# Mutating a minibinder against a Spirosoma DUF2442 protein

The starting design was a 70-residue helical minibinder, set against a DUF2442 domain-containing protein from an unclassified Spirosoma. The target sequence may be just one domain of that protein.

Target: MAALPTFKGVFFQADQVGFELSDGRTILIPLSWSKPLAAATPKQRTSFEITELNVFWDELDEIIGVENLLYGRHLFL

Starting design: SPIIDFIRKDFKELAKSFDGFTDEQKNIFIRLGIALALLEAFKNDPSMFKHFSEIAIHLYKKLLRKLAAQ

In silico complex, binder last:
């Protein structure tokens, strides 16, 4: 069974958030795709926890998963 | 998963106190319950199971932190 790539890093540039994956890909999405991230201060945006398959912005109640980014599987939480 | 089994057990215990939770604590508790239900629904899908396991663990730790701060 092929495993999903895991998160290795998160960064912000201009109006985008970037996600570095274990398979070498970097995925950039517009901040406007997440209302909490778009409305957040720079300090809040950089306050995250990375796990293998998810990034958590605890203060913002935002969660972005590898499956959300790659396959459009929706979280509904 | 031993950690998920533990969380399910404690979730049932915490449910007894739900009426006394703050609105924030109730929200986290409900979201945790949804994540646990999704884990059961995806028990035969390893990637989705891991995805929701990470979320359930995160929400459980957050709930405990918010209960301790009260």
């Amino acid at each position: 069974m092929a495993a999903l790539p895991t998160f290795k890093g998160v960064f912000f540039q201009a109006d985008q958030v970037g996600f570095e994956l274990s398979d070498g890909r970097t995925i950039l999405i517009p901040l406007s795709w997440s209302k909490p991230l778009a409305a957040a201060t720079p300090k809040q945006r950089t306050s995250f926890e990375i796990t293998e398959l998810n990034v958590f912005w605890d203060e913002l109640d935002e969660i972005i998963g590898v499956e959300n980014l790659l396959y459009g599987r929706h979280l509904f939480l | 998963s031993p950690i998920i089994d533990f969380i399910r057990k404690d979730f049932k215990e915490l449910a007894k106190s739900f009426d006394g939770f703050t609105d924030e604590q109730k929200n986290i508790f409900i979201r945790l319950g949804i994540a646990l239900a999704l884990l059961e629904a995806f028990k035969n899908d390893p990637s989705m199971f891991k995805h929701f396991s990470e979320i359930a663990i995160h929400l459980y730790k957050k709930l405990l932190r918010k209960l301790a701060a009260q």

The binder lay mainly along its third helix. There, its Lys50, His51, Glu54 and Ile55 met the loop and strand from target Thr51 to Phe56, while its His58, Lys62 and Arg65 gathered around target Asp58. From the second helix, binder Arg31 formed a salt bridge with target Asp61, and binder Ile34 rested against target Leu77.

All structures and binding effects here, however plausible, were computed rather than measured. Each mutant was made from the best design up to that point, the current lead, and compared with it.

Mutant 1. For the Lys50His variant, the predicted strength of binding stayed about the same. The lysine had lain against target Glu52 and Leu53, forming a salt bridge with the glutamate. Histidine touched both residues and offered a hydrogen bond instead, which suggested that a full positive charge was optional here. The starting design remained the lead.

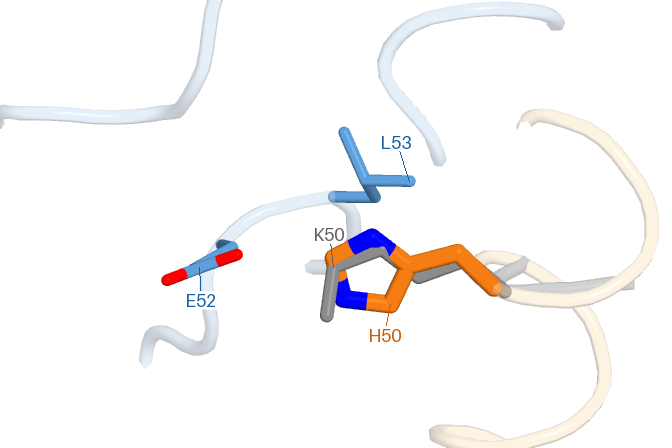
Lys50His beside target Glu52 and Leu53, with the old side chain gray, the new one orange and target residues blue. These views use one predicted model apiece and draw its polar contacts as dashes; the text counts only contacts that most of the models share.

Mutant 2. Consider Ile55Leu. Relative to the current lead, the modelled affinity was lowered. In the third helix, isoleucine had nestled among target Asn54, Phe56, Ile63 and Leu77, whereas leucine reached only Leu77. Binder His51 also lost its backbone hydrogen bond to target Asn54, and a new salt bridge from binder Lys61 to target Glu49 did not make up the difference. Leucine is just as hydrophobic but branches farther out, so shape was the likely problem. Ile55 stayed.

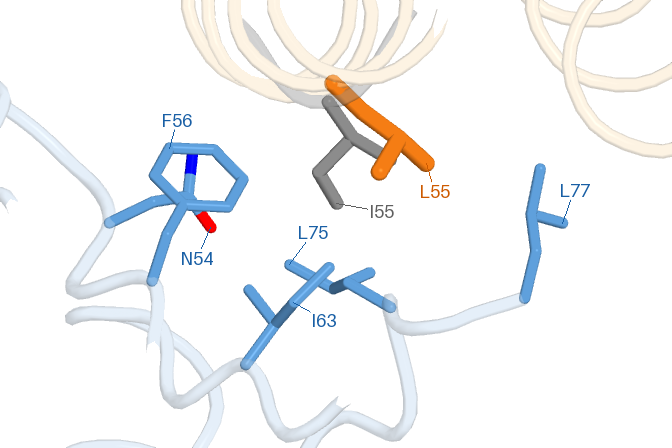
Ile55Leu with target Asn54, Phe56, Ile63, Leu75 and Leu77.

Mutant 3. With Ser47Asp, binding was predicted to improve. Near the start of the third helix, serine had touched only target Leu4, and aspartate reached Ala3 as well. Binder His51 also came up against target Glu67 and hydrogen-bonded to it. The gain may have come from a snugger seating of this end of the helix, where aspartate is also generally stabilizing. This mutant became the current lead.

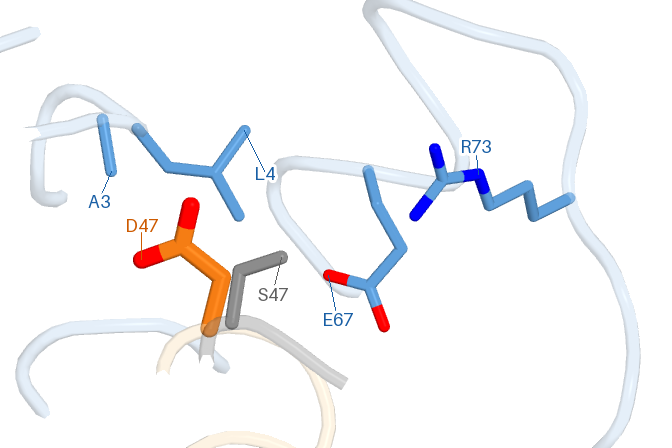
Ser47Asp with target Ala3, Leu4, Glu67 and Arg73.

Mutant 4. Introducing Arg31His brought a decline in predicted binding. Arginine had reached from the second helix to make a salt bridge with target Asp61. The shorter, mostly uncharged histidine leaned on target Leu77 instead, and binder Asp47 slipped off target Ala3. The ring's new contact was apparently a poor trade for the charge pair, and Arg31 was kept.

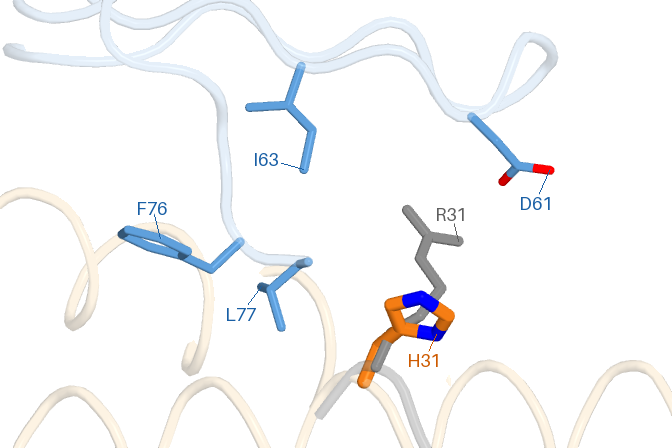
Arg31His with target Asp61, Ile63, Phe76 and Leu77.

Mutant 5. Per the model, Ile3Glu probably did not alter affinity for the target. This position in the binder's first helix made no lasting contact with the target as either residue, which may be why such a sharp change in chemistry mattered so little. The lead was unchanged.

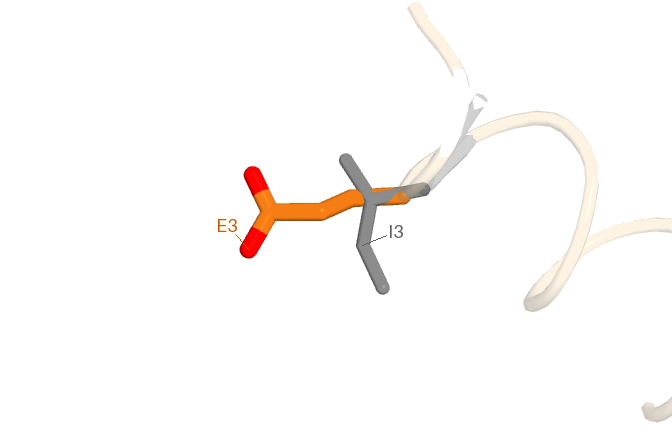
Ile3Glu, with no target residue close enough to draw.

Mutant 6. Computed against the current lead, Ile34Thr came out flat for binding. Threonine is smaller and more polar than isoleucine, but it branches at the same place and has a methyl group, and it still rested against target Leu77. Binder Asp47 lost touch with target Ala3 at no evident cost. With nothing gained, Ile34 stayed.

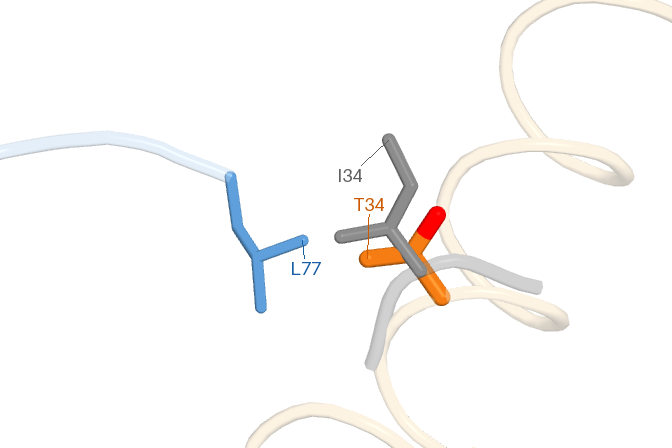
Ile34Thr beside target Leu77.

Mutant 7. For the Glu54Val variant, the predicted strength of binding shrank sharply. From the middle of the third helix, glutamate had hydrogen-bonded to target Thr51 and Asn54 and to the backbone of Glu52, Leu53 and Asn54, despite the negative charge of Glu52 nearby. A valine side chain can make no such bonds. The mutant could not be placed reliably on the target, so its contacts were unknown, and it was dropped.

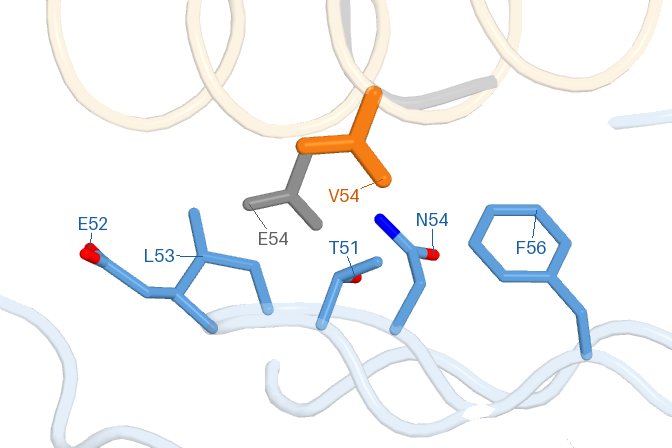
Glu54Val, laid onto the earlier design's pose, with target Thr51 through Asn54 and Phe56.

Mutant 8. Next consider Glu54Ser. Expected affinity fell far below that of the current lead, and again no trustworthy binding arrangement emerged. Serine can hydrogen-bond, but its short, uncharged side chain presumably could not stand in for a carboxylate reaching into the target's loop. The lead kept its glutamate.

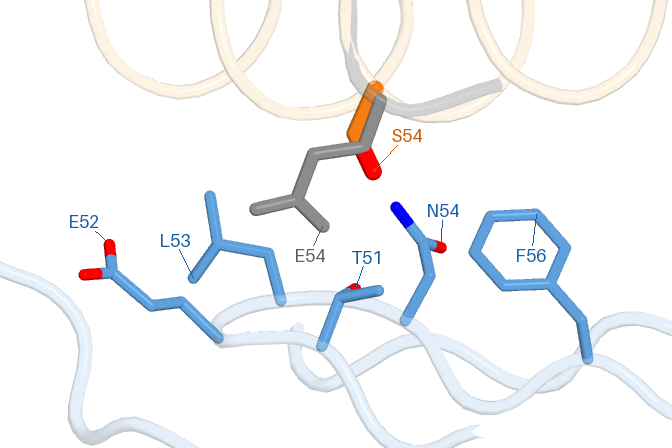
Glu54Ser with target Thr51, Glu52, Leu53, Asn54 and Phe56.

Mutant 9. In the case of Glu54Tyr, predicted binding worsened greatly, and the binder's position on the target was left uncertain. Tyrosine has plenty of reach, but it carries a neutral hydroxyl on a bulky, rigid ring. That seemed a poor match for a site where several target groups had converged on a compact, charged tip. It too was set aside.

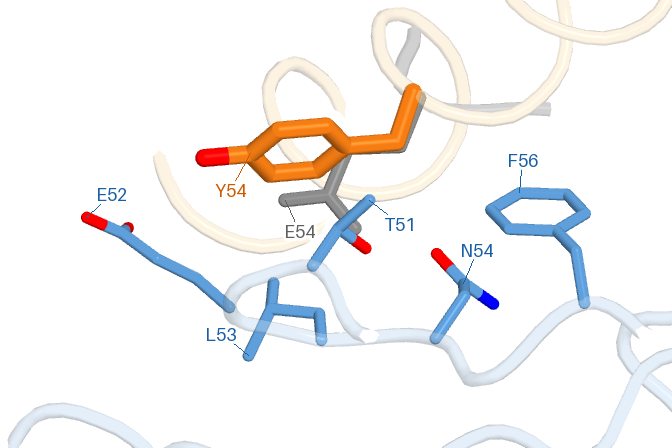
Glu54Tyr with target Thr51 through Asn54 and Phe56.

Mutant 10. Introducing Glu54Asp gave a steep decline in modelled binding, once more without a dependable structure for the complex. Aspartate keeps the carboxylate and is only one methylene shorter. Taken together, the substitutions here suggested that the target's loop needed both the acidic group and the length to deliver it. Glu54 was retained.

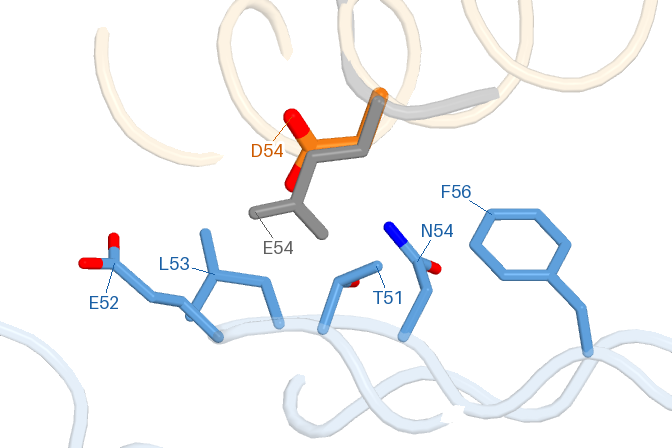
Glu54Asp with target Thr51, Glu52, Leu53, Asn54 and Phe56.

Mutant 11. According to the model, Ile34Asp probably lowered affinity. Unlike isoleucine or threonine, aspartate held no lasting contact with target Leu77, as might be expected of a charge facing a hydrophobic side chain. Farther off, binder His51 let go of target Glu67, and binder Asp47 left target Ala3 and sat near the like charge of Glu67. The cost may therefore have spread across the interface. The mutation was not kept.

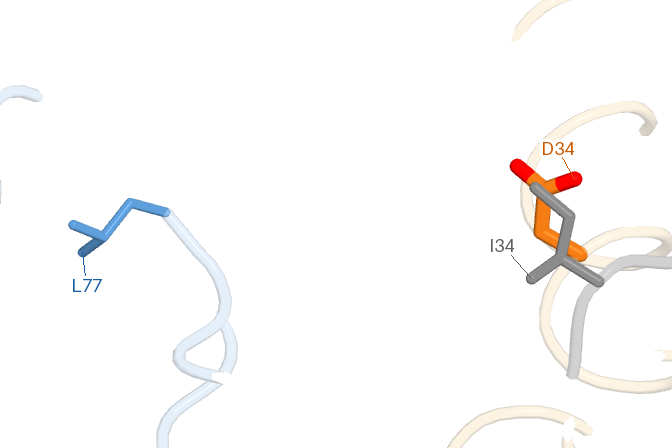
Ile34Asp beside target Leu77.

Mutant 12. Set against the current lead, His58Tyr was computed to be neutral for binding. In the third helix, histidine had pressed against target Phe56 and Asp58 and hydrogen-bonded to the aspartate. Tyrosine preserved the contact with Phe56 and the hydrogen bond, though both it and binder Lys62 fitted less closely against target Asp58. One polar aromatic ring seemed to serve about as well as another, and His58 stayed.

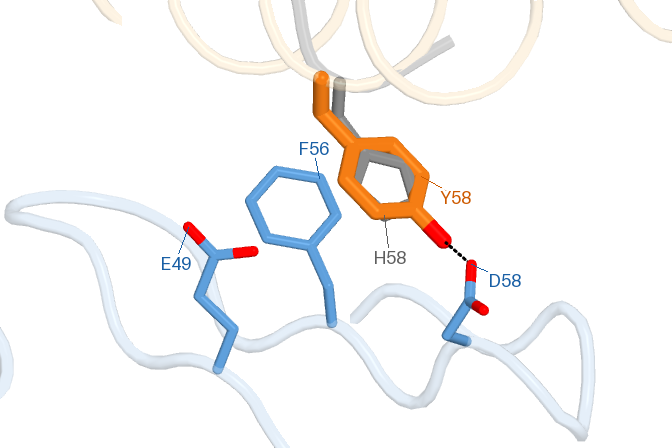
His58Tyr with target Glu49, Phe56 and Asp58.

Mutant 13. For the His58Gln variant, the expected strength of binding shrank. Local contacts did not explain this, since glutamine kept histidine's partners and added a hydrogen bond to target Glu49. Elsewhere, binder Lys61 paired with Glu49 and binder Met48 met target Leu75, while binder Asp47 and His51 lost target Ala3 and Glu67, respectively. Perhaps a ring against target Phe56 seated the helix better than a flexible amide did. The lead stood.

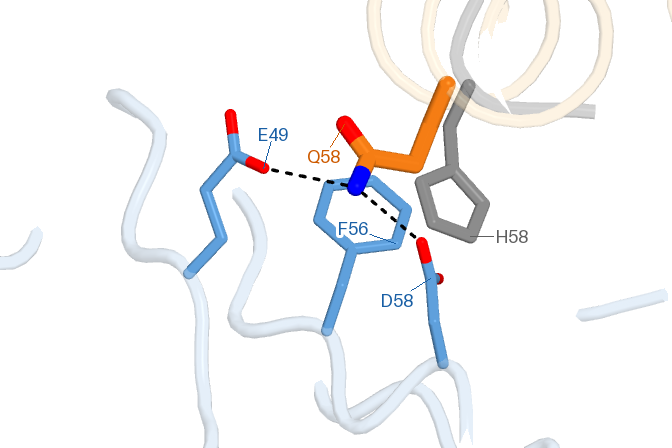
His58Gln with target Glu49, Phe56 and Asp58.

Mutant 14. Take Lys50Glu. Compared with the current lead, predicted affinity was lowered. Contact with target Leu53 survived, but the salt bridge to target Glu52 gave way to neighbouring negative charges, and binder Asp47 lost target Ala3. Since histidine had been tolerated, repulsion was a likelier cause than the missing positive charge alone. Lys50 was kept.

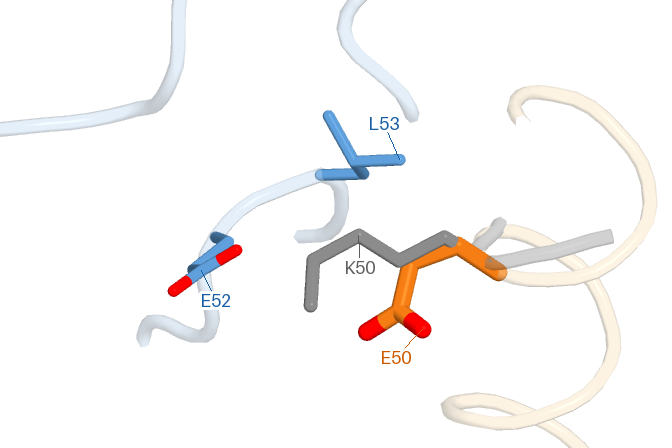
Lys50Glu beside target Glu52 and Leu53.

Mutant 15. When Ile55Leu was tried again, now alongside Asp47, modelled binding worsened. Leucine gave up isoleucine's contacts with target Asn54, Phe56 and Ile63 and touched only Leu77. Binder Met48 shifted from target Glu67 to Leu75, binder His51 lost its hydrogen bond to Glu67, and binder Asp47 left target Ala3. The salt bridge from binder Lys61 to target Glu49 reappeared without rescuing the mutant. The repeat strengthened the case for isoleucine's shape, and Ile55 stayed.

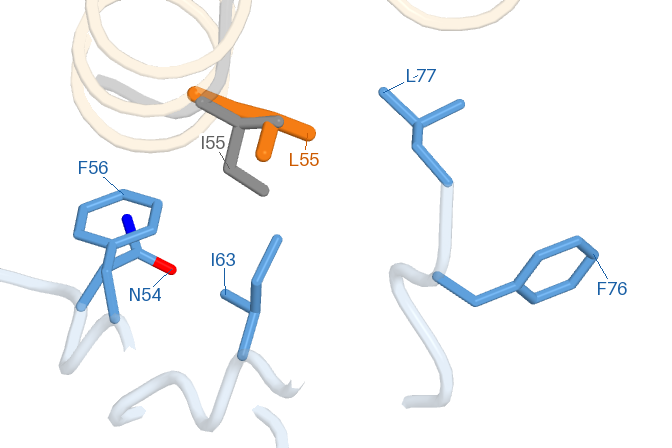
Ile55Leu with target Asn54, Phe56, Ile63, Phe76 and Leu77.

Mutant 16. Introducing His51Leu produced an improvement in predicted binding. Histidine had made side-chain hydrogen bonds from the third helix to target Asn54 and Glu67. Leucine gave those up, kept the backbone hydrogen bond to Asn54, and settled against target Leu53, Asn54 and Gly65. Binder Arg31 also gained a hydrogen bond to the backbone of target Asp61. Covering nonpolar surface was plausibly worth more here than polar bonds that compete with water. This became the current lead.

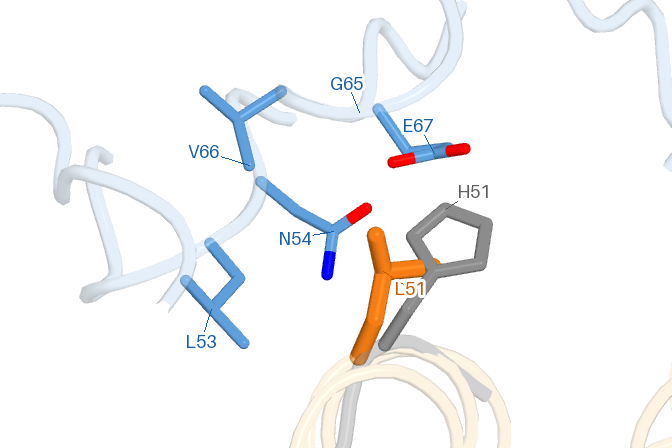
His51Leu with target Leu53, Asn54, Gly65, Val66 and Glu67.

Mutant 17. Per the model, Ile28Leu probably boosted affinity. Neither residue at this second-helix position was in sustained contact with the target. Binder Arg31 even lost its new backbone hydrogen bond, and binder Leu51 eased away from the side of target Asn54, so the contacts did not account for the gain. Leucine generally suits helices better than isoleucine and may have steadied the binder itself. The mutation was carried into the current lead.

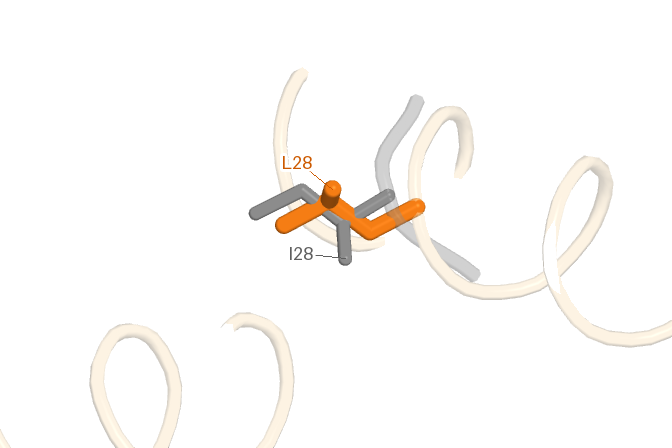
Ile28Leu, with no target residue near enough to draw.

Mutant 18. Computed against the current lead, Ile34Trp left binding about level. The large indole ring lay against target Leu77, as isoleucine had, and found no additional partner. This position appeared to accept a wide range of sizes, provided the side chain still met that leucine. Ile34 remained.

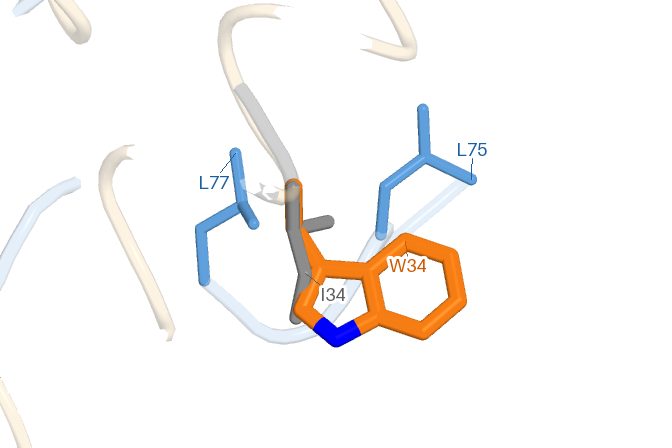
Ile34Trp with target Leu75 and Leu77.

Mutant 19. For the Asp47Phe variant, the predicted strength of binding dropped. In the current lead, aspartate touched target Ala3 and Leu4 and hydrogen-bonded to the backbone of Leu4. Phenylalanine kept touching Leu4 and reached target Leu53 and Val66, but lost Ala3 and the hydrogen bond. Extra hydrophobic contact apparently could not replace that polar hold on the target's N-terminal loop, so Asp47 was kept.

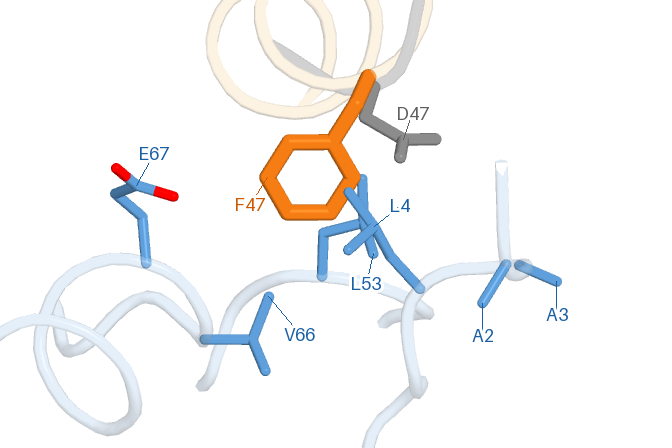
Asp47Phe with target Ala2, Ala3, Leu4, Leu53, Val66 and Glu67.

The best design overall was mutant 17, carrying Ser47Asp, His51Leu and Ile28Leu. It was predicted to bind far better than the starting design, and its interface was modelled with confidence.

Final design: SPIIDFIRKDFKELAKSFDGFTDEQKNLFIRLGIALALLEAFKNDPDMFKLFSEIAIHLYKKLLRKLAAQ

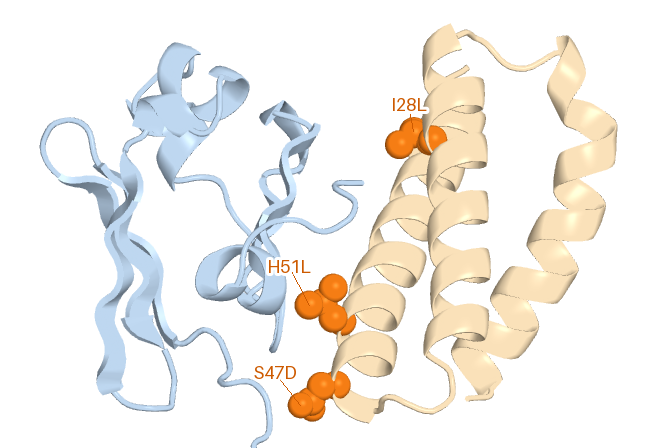
The whole final complex, with the target pale blue, the binder pale orange and the side chains that differ from the start as orange spheres.

What did this target want from a binder? Above all, the predictions favored glutamate at binder position 54, hydrogen-bonded into the stretch from target Thr51 to Asn54. Around it, they favored isoleucine at binder position 55 against target Phe56 and Ile63, leucine at 51 against target Leu53, and aspartate at 47 by the backbone of target Leu4. Leucine at binder position 28 also helped, for reasons that remained unclear.

The target's acidic residues were best met by arginine at binder position 31, facing Asp61, and by lysine or histidine at 50, facing Glu52. Binder position 58 did best with a polar aromatic ring, histidine or tyrosine, beside target Phe56 and Asp58. Binder Lys62 and Arg65 also formed salt bridges with target Asp58 but were never varied. Binder position 34 accepted isoleucine, threonine or tryptophan against target Leu77.

On the binder, the predictions argued against a negative charge at 34 or 50, histidine at 31, phenylalanine at 47 and glutamine at 58. They also warned against trusting a swap because it looked conservative: Ile55Leu weakened modelled binding both times, and Glu54Asp, like every other replacement tried at that position, weakened it severely.